# Nanobody binding to the sulfur carrier protein ThiS

The target was ThiS from Succinimonas, a small sulfur carrier protein of thiamine biosynthesis. The site was a largely hydrophobic patch of beta strands, with acidic side chains at its margin and loops on either side.

Target sequence: MKIQLNGKSVETGAGTLKALLETLPDLPEHYAVALNDEIIPKERLNAAELHEGDAVEVFSFMAGGAF

Starting nanobody (VHH) sequence: QVQLQESGGGLVQAGGSLRLSCAASGNDLSKNPMGWYRQAPGKEREFVASILSSGLKFYADSVKGRFTISRDNAKNTVYLQMNSLKPEDTAVYYCAVLTYSGSGYVLEPIYWGQGTQVTVSS

Predicted complex (target, then binder):
């Protein structure tokens, strides 16, 4: 399926956010994940299903600051 | 290459509203995170609001509940609706394109607009 990941179109076989995250390199120790316009907490990553055209954002704040 | 043009600034009385627009040309930026920043005379440029590729929105504490960022991807344009304006909101407002740097997970501005002046009188 095709999804948006941090603004880039990617092809993935992952069915959940957790499965998608396991494919990502160099994830920082502390990060946030959004599915569309909703922040998804770590305990819900397994249950967060991915569908065609979903927008996923994986991000970390700079140390000590806002954007 | 990429050009950002802010518009919608001006003089407004305290308590009034303005809507800023940021039109992008050169590239389709519908998938980039975008932000609004402002700089008052003699002060550092400060964060105001951002909208991420997913649609998630962030606001500085000083503007929460008064300002709303939005995006129209068909027009390649980002908006800042500013309500309940105060004299301390007086500044030049800049839009910026944000990108994920380094590791691919930290956002930072990479392109800036020219700025639009907002002046709030009492």

All structures and effects on binding described here came from a structure prediction model, so they are presumably sensible estimates, but none was measured. Residues are numbered sequentially along each chain, without an antibody numbering scheme.

In the starting model, the binder's CDR2 lay against target Glu57 and Phe59, while CDR3 ran alongside the same strand and reached the target loop from Pro25 to Pro28. Each variant was made from the best design so far, called the incumbent, and compared with it.

## The CDR2 and CDR3 contact surface

The first variant combined Ser53 to Asn, Tyr100 to Asp and Tyr105 to Met, and predicted affinity fell. Binder Ser53 and Tyr100 had both hydrogen-bonded to target Glu57, while Tyr105 had rested against target Leu27, Pro28 and Val58. The variant could not be placed reliably on the target. Losing two rings and putting a carboxylate near Glu57 were plausible costs, though their shares could not be separated.

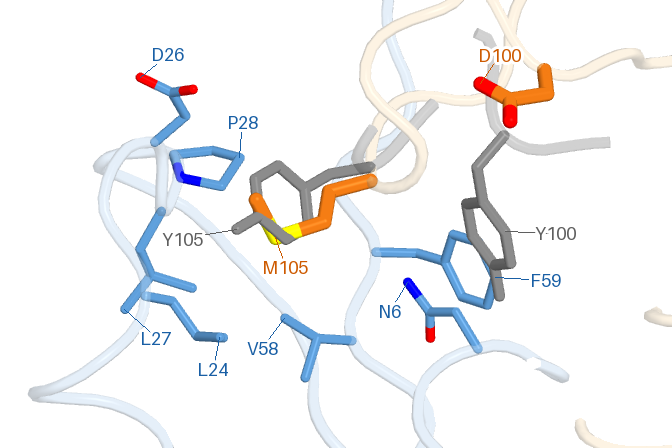
Binder Tyr105 to Met and Tyr100 to Asp near target Asn6, Leu27, Pro28 and Phe59, with old side chains in gray, new ones in orange and target residues in blue. Dashes in these pictures mark polar contacts in a single prediction; the text counts only contacts that most of the models share.

Changing Ser54 to Arg, Leu56 to Lys and Leu107 to Phe together sent computed binding down. Binder Ser54 had formed hydrogen bonds with target Asn36 and Glu57, Leu56 had covered target Ile39 and Phe59, and Leu107 had touched target Phe67. No dependable binding mode emerged. Long, charged side chains may have fitted this close-packed area poorly, but no single change could be blamed.

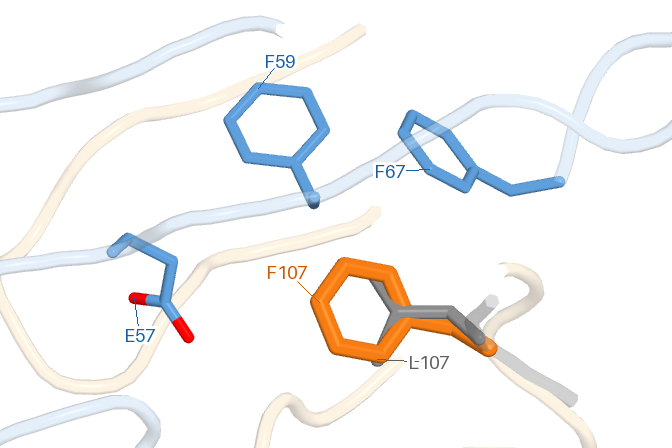
Binder Leu107 to Phe, overlaid on the earlier pose, with target Glu57, Phe59 and Phe67.

With Gly104 to Leu in CDR3, predicted affinity dropped. The glycine had only grazed target Asn6, and the variant's position was uncertain, so contacts explained little. Glycine allows backbone angles that leucine adopts poorly, and the loop may have needed that freedom.

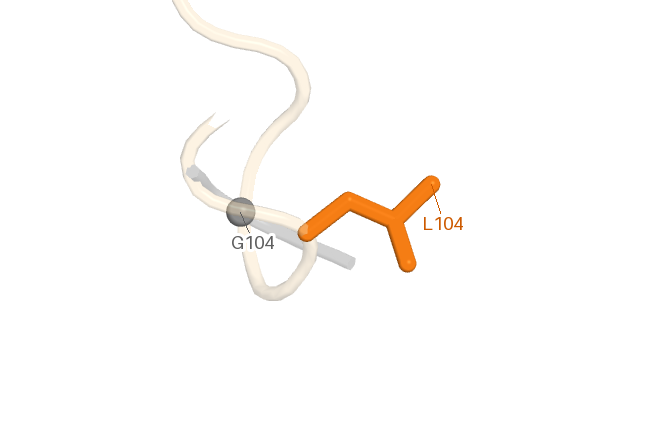
Binder Gly104 to Leu, with no target residue near enough to draw.

Phe58 to Leu, in CDR2, raised predicted affinity and gave a new incumbent. The ring had touched target Phe59, Phe61 and Phe67, whereas leucine kept only Phe59. Elsewhere, binder Leu56, Tyr105 and Leu107 gained contacts with target Glu38, Asp26 and Phe59, respectively, and binder Lys31 left target Gly7. The benefit may have come from this wider resettling, since position 58 itself lost contact.

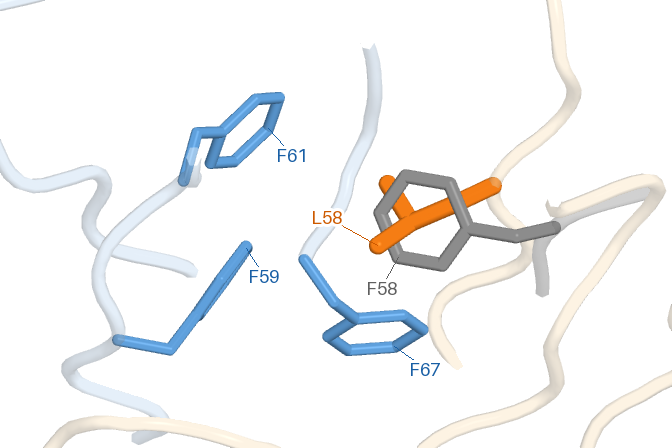
Binder Phe58 to Leu beside target Phe59, Phe61 and Phe67.

Tyr105 to Ser made computed binding go down sharply. The binder's tyrosine had lain against target Asp26, Leu27, Pro28 and Val58, hydrogen-bonded to the backbone of Pro25, and paired its own backbone with that of target Ser60. With serine there was no convincing pose. Serine could in principle make the same backbone bond, which suggested that the large side chain was needed to seat this part of CDR3.

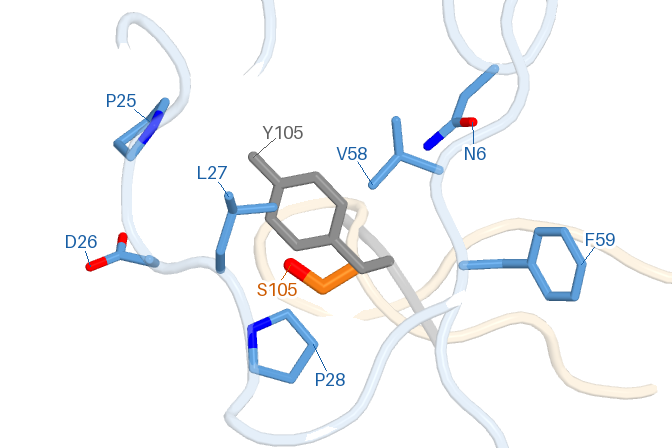
Binder Tyr105 to Ser, superimposed on the earlier pose, with target Pro25 through Pro28 and Val58.

## CDR2 over target Glu57 and Phe59

When Leu52 was changed to Arg, predicted affinity fell steeply. The leucine had sat against target Glu57 and Phe59, and the arginine variant found no reliable placement. A nearby glutamate does not guarantee a useful salt bridge: burying a charged group costs hydration, and that cost may have gone unpaid here.

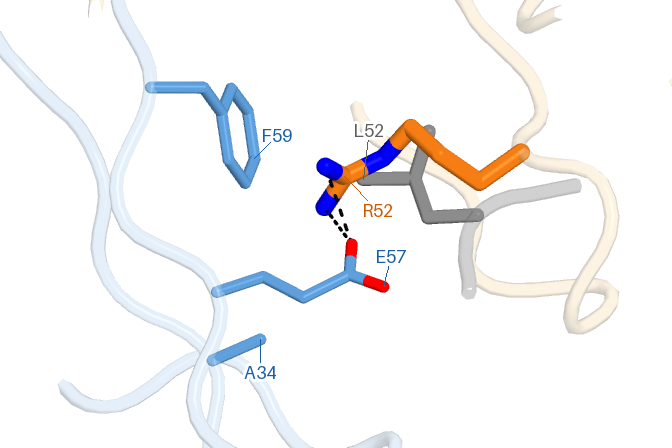
Binder Leu52 to Arg near target Ala34, Glu57 and Phe59.

Leu52 to Phe made computed binding go up, and it was carried forward with Leu58. In this model the ring rested on target Glu57, without leucine's contact to Phe59. Binder Leu58 reached target Ile39 and binder Tyr100 gained a hydrogen bond to target Asn6, while binder Ser53 and Ser54 gave up hydrogen bonds to Glu57. A broad, rigid side chain may have fitted the strand surface well enough to outweigh those losses.

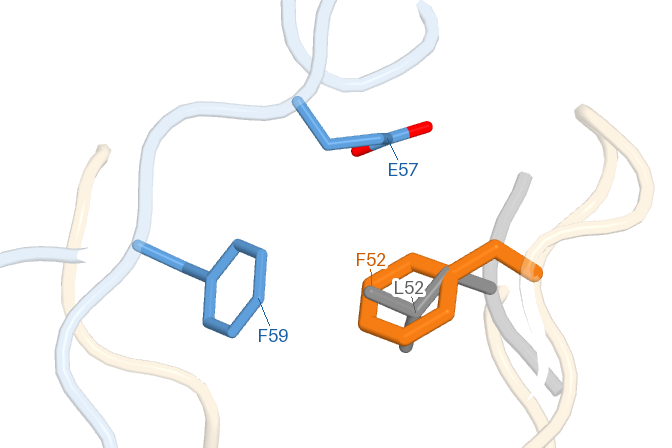
Binder Leu52 to Phe with target Glu57 and Phe59.

## The flanks of CDR3

Ile110 to Pro lowered predicted affinity. Neither residue made lasting contact with the target. The variant even added interactions, including a hydrogen bond from binder Ser103 to the backbone of target Asp26 and backbone pairing between binder Leu107 and target Ser60. The contacts therefore did not explain the result, although proline may have strained the base of the loop.

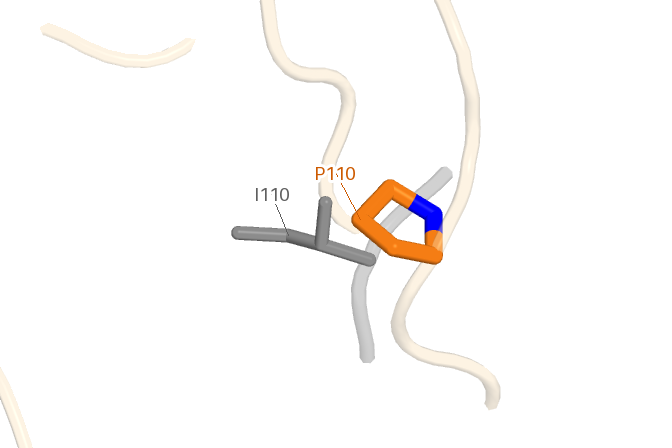
Binder Ile110 to Pro, with no target residue in drawing range.

For Pro109 to Asp, computed binding went down by a large margin. This position also stayed off the target, but the binder shifted as a whole. Binder Ser54 traded its hold on target Asn36 for a hydrogen bond to Glu57, binder Tyr100 lost its bond to target Asn6, and binder Val106 met target Asp26. The proline probably mattered indirectly, by shaping CDR3.

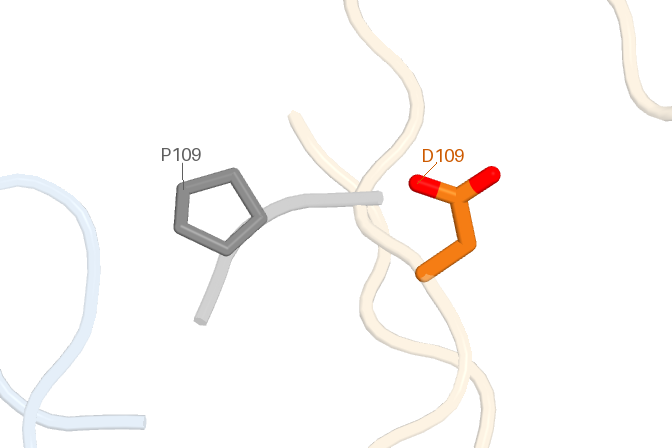
Binder Pro109 to Asp, with the old binder laid onto the new pose and no target residue close enough to show.

Predicted affinity fell with Tyr100 to Leu. The tyrosine had hydrogen-bonded to target Asn6 and Glu57 and leaned on Asn6 and Phe59, whereas leucine only touched Asn6. CDR2 contacts also rearranged, with binder Leu58 losing target Ile39. This spot seemed to suit a side chain offering both a ring for packing and a polar tip.

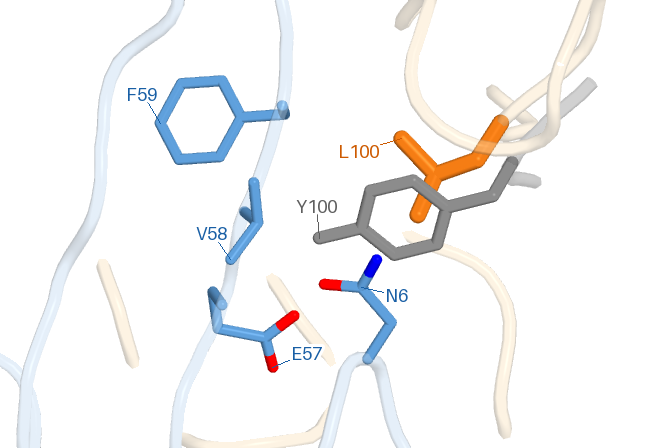
Binder Tyr100 to Leu among target Asn6, Glu57, Val58 and Phe59.

## The strand face and its neighboring loop

Lys57 to Thr, Leu58 to Tyr and Tyr105 to Phe were made together, and predicted affinity rose. All three joined Phe52 in the incumbent. Binder position 57 had no persistent contact before or after. Tyr58 kept leucine's contacts with target Ile39, Phe59 and Phe61 and added Ala32. Phe105 lost the hydrogen bond to target Pro25 and the contact with Asp26, but stayed against Leu24, Leu27, Pro28 and Val58 and retained the backbone bond to Ser60.

Nearby, binder Ser50 reached target Phe61, binder Ser54 switched from target Asn36 to Asp37, and binder Tyr100 lost its hydrogen bond to target Asn6. Fuller coverage of the hydrophobic surface may have helped, but the gain could not be assigned to any one change.

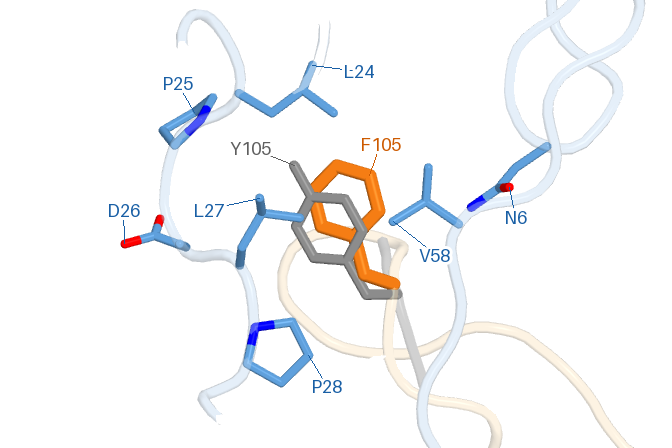
Binder Tyr105 to Phe with target Leu24 through Pro28, Asn6 and Val58.

## CDR1

Lys31 to Arg left computed binding about level, and the incumbent stayed. Neither side chain engaged the target steadily, so exchanging one positive residue for another presumably altered little.

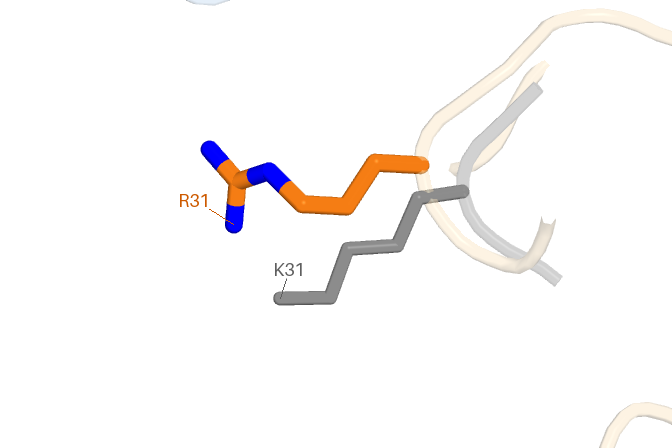
Binder Lys31 to Arg, with no target residue nearby to draw.

After Leu29 to Phe, predicted affinity was essentially unchanged, and the change was not kept. Like the leucine, the ring had no consistent partner on the target, so its extra hydrophobic surface apparently went unused.

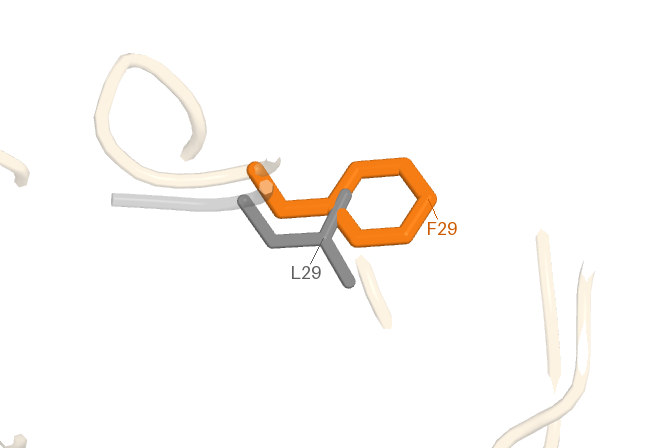
Binder Leu29 to Phe, too far from the target for any of its residues to appear.

## CDR3 along target Phe59 to Met62

Leu107 to Glu caused a large fall in predicted affinity. In the incumbent, this leucine lay against target Phe59 and Phe61 while its backbone hydrogen-bonded to those of Ser60 and Met62, much like an added beta strand. The variant had no trustworthy pose. A carboxylate against two phenyl rings would lose water without gaining a charged partner, which probably disrupted the pairing.

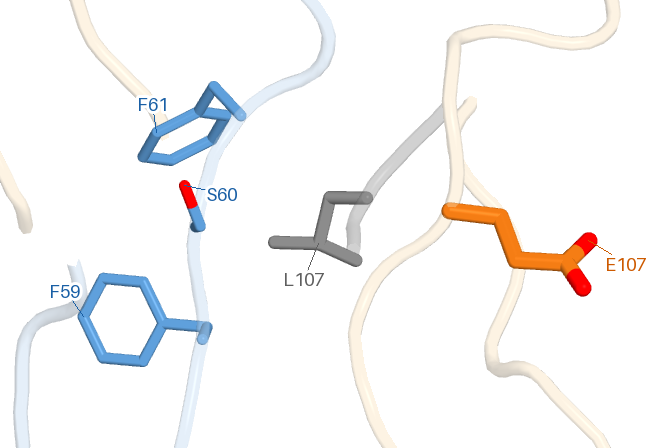
Binder Leu107 to Glu, overlaid on the earlier pose, beside target Phe59, Ser60 and Phe61.

With Leu107 to Ile, computed binding went down. Isoleucine kept both target phenylalanines and the backbone bond to Ser60, but the bond to Met62 disappeared, as did the contact between binder Tyr58 and target Ala32. Hydrophobicity alone seemed insufficient, and branching next to the backbone may have disturbed the alignment of the strands.

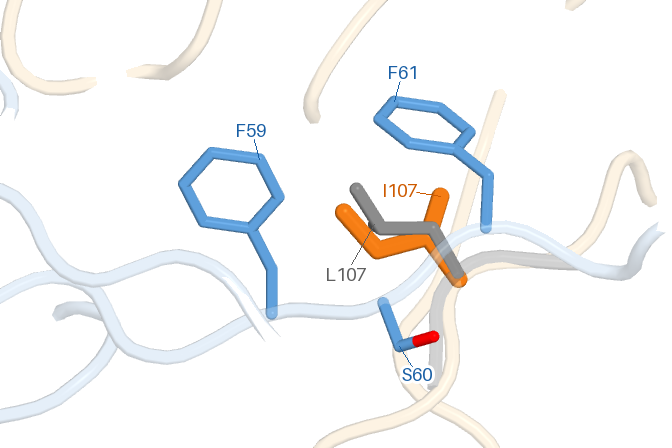
Binder Leu107 to Ile with target Phe59, Ser60 and Phe61.

Ser101 to Thr made no clear difference to predicted affinity and was not carried forward. Serine had no stable contact, and threonine merely brushed target Met62, apparently too lightly to matter.

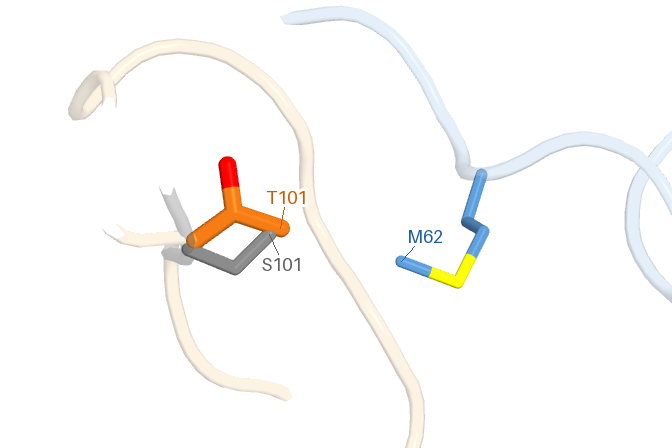
Binder Ser101 to Thr near target Met62.

## CDR2 across the strand face

Computed binding held steady with Tyr58 to Phe, so the tyrosine remained. Both rings touched target Ala32, Ile39, Phe59 and Phe61, although binder framework residue Trp112 lost target Phe67. The hydroxyl appeared dispensable. Leucine had earlier outperformed phenylalanine here, when the ring reached neither Ala32 nor Ile39, so the value of a ring probably depended on its surroundings.

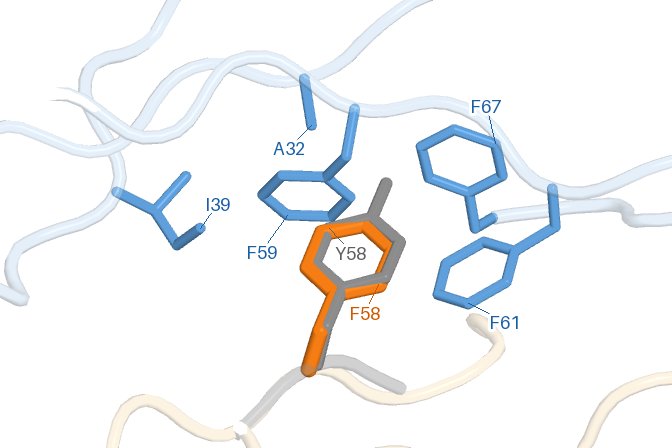
Binder Tyr58 to Phe among target Ala32, Ile39, Phe59, Phe61 and Phe67.

Phe52 to Met drove predicted affinity far down. In this incumbent the ring covered both target Glu57 and Phe59, while methionine reached only Phe59. Binder Ser54 also lost its hydrogen bond to target Asp37, and binder Val106 came away from target Pro28. Together with the leucine and arginine variants, this pointed to a preference for a flat, rigid ring.

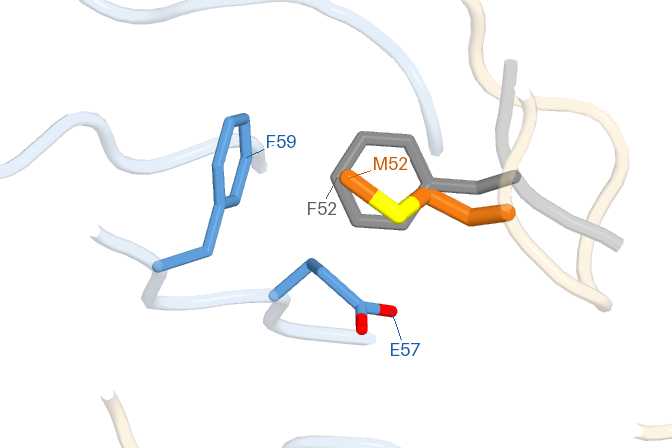
Binder Phe52 to Met beside target Glu57 and Phe59.

The combination of Ser54 to Arg, Tyr58 to Ser and Ser101 to Phe reduced computed binding. Binder Arg54 replaced a hydrogen bond to target Asp37 with a salt bridge, and Phe101 found no steady partner. Ser58 touched only target Phe61, giving up Ala32, Ile39 and Phe59. That lost packing may have outweighed the salt bridge, but the changes were not tested separately.

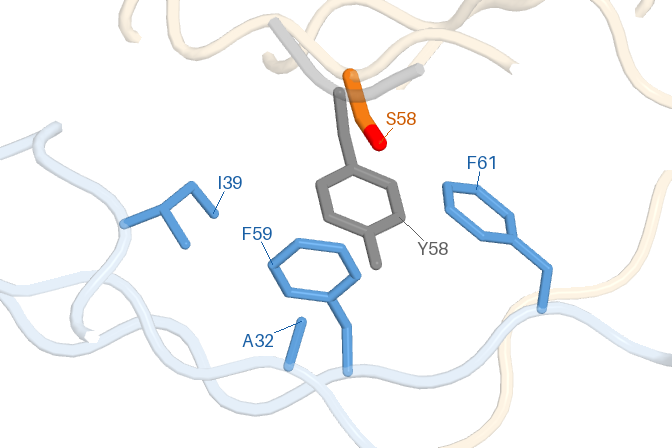
Binder Tyr58 to Ser with target Ala32, Ile39, Phe59 and Phe61.

## The whole interface

The best design differed from the start by Leu52 to Phe, Lys57 to Thr, Phe58 to Tyr (by way of Leu) and Tyr105 to Phe. Its predicted affinity was far higher than that of the starting nanobody, and its interface was modelled with moderate confidence.

Final sequence: QVQLQESGGGLVQAGGSLRLSCAASGNDLSKNPMGWYRQAPGKEREFVASIFSSGLTYYADSVKGRFTISRDNAKNTVYLQMNSLKPEDTAVYYCAVLTYSGSGFVLEPIYWGQGTQVTVSS

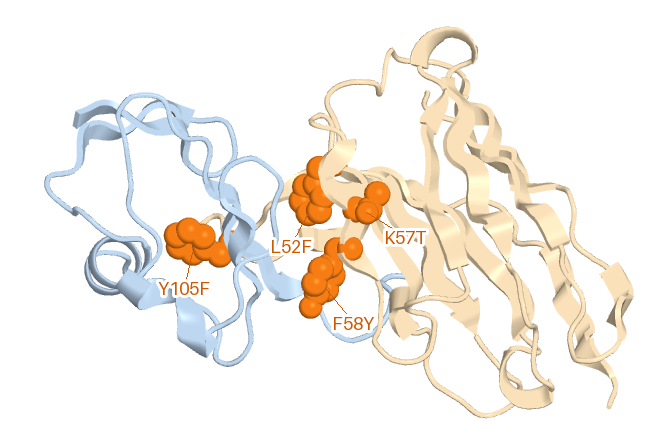
The final complex, with the target in pale blue, the binder in pale orange and side chains that differ from the start as orange spheres.

In CDR3, the predictions favored backbone pairing with target Ser60 and Met62, supported by a ring at binder position 105 against target Leu24, Leu27, Pro28 and Val58, and by leucine at 107 against target Phe59 and Phe61. They also favored keeping binder Tyr100, which hydrogen-bonded to target Glu57, along with Gly104, Pro109 and Ile110, which probably shaped the loop.

In CDR2, they favored phenylalanine at 52 over target Glu57 and Phe59, and a sizeable, mostly nonpolar side chain at 58, where tyrosine and phenylalanine served about equally in the final setting. The changes tried in CDR1 offered nothing. Above all, the predictions argued against charge at binder positions 52 and 107, methionine in place of the ring at 52, a small side chain at 105, and aspartate in place of Pro109.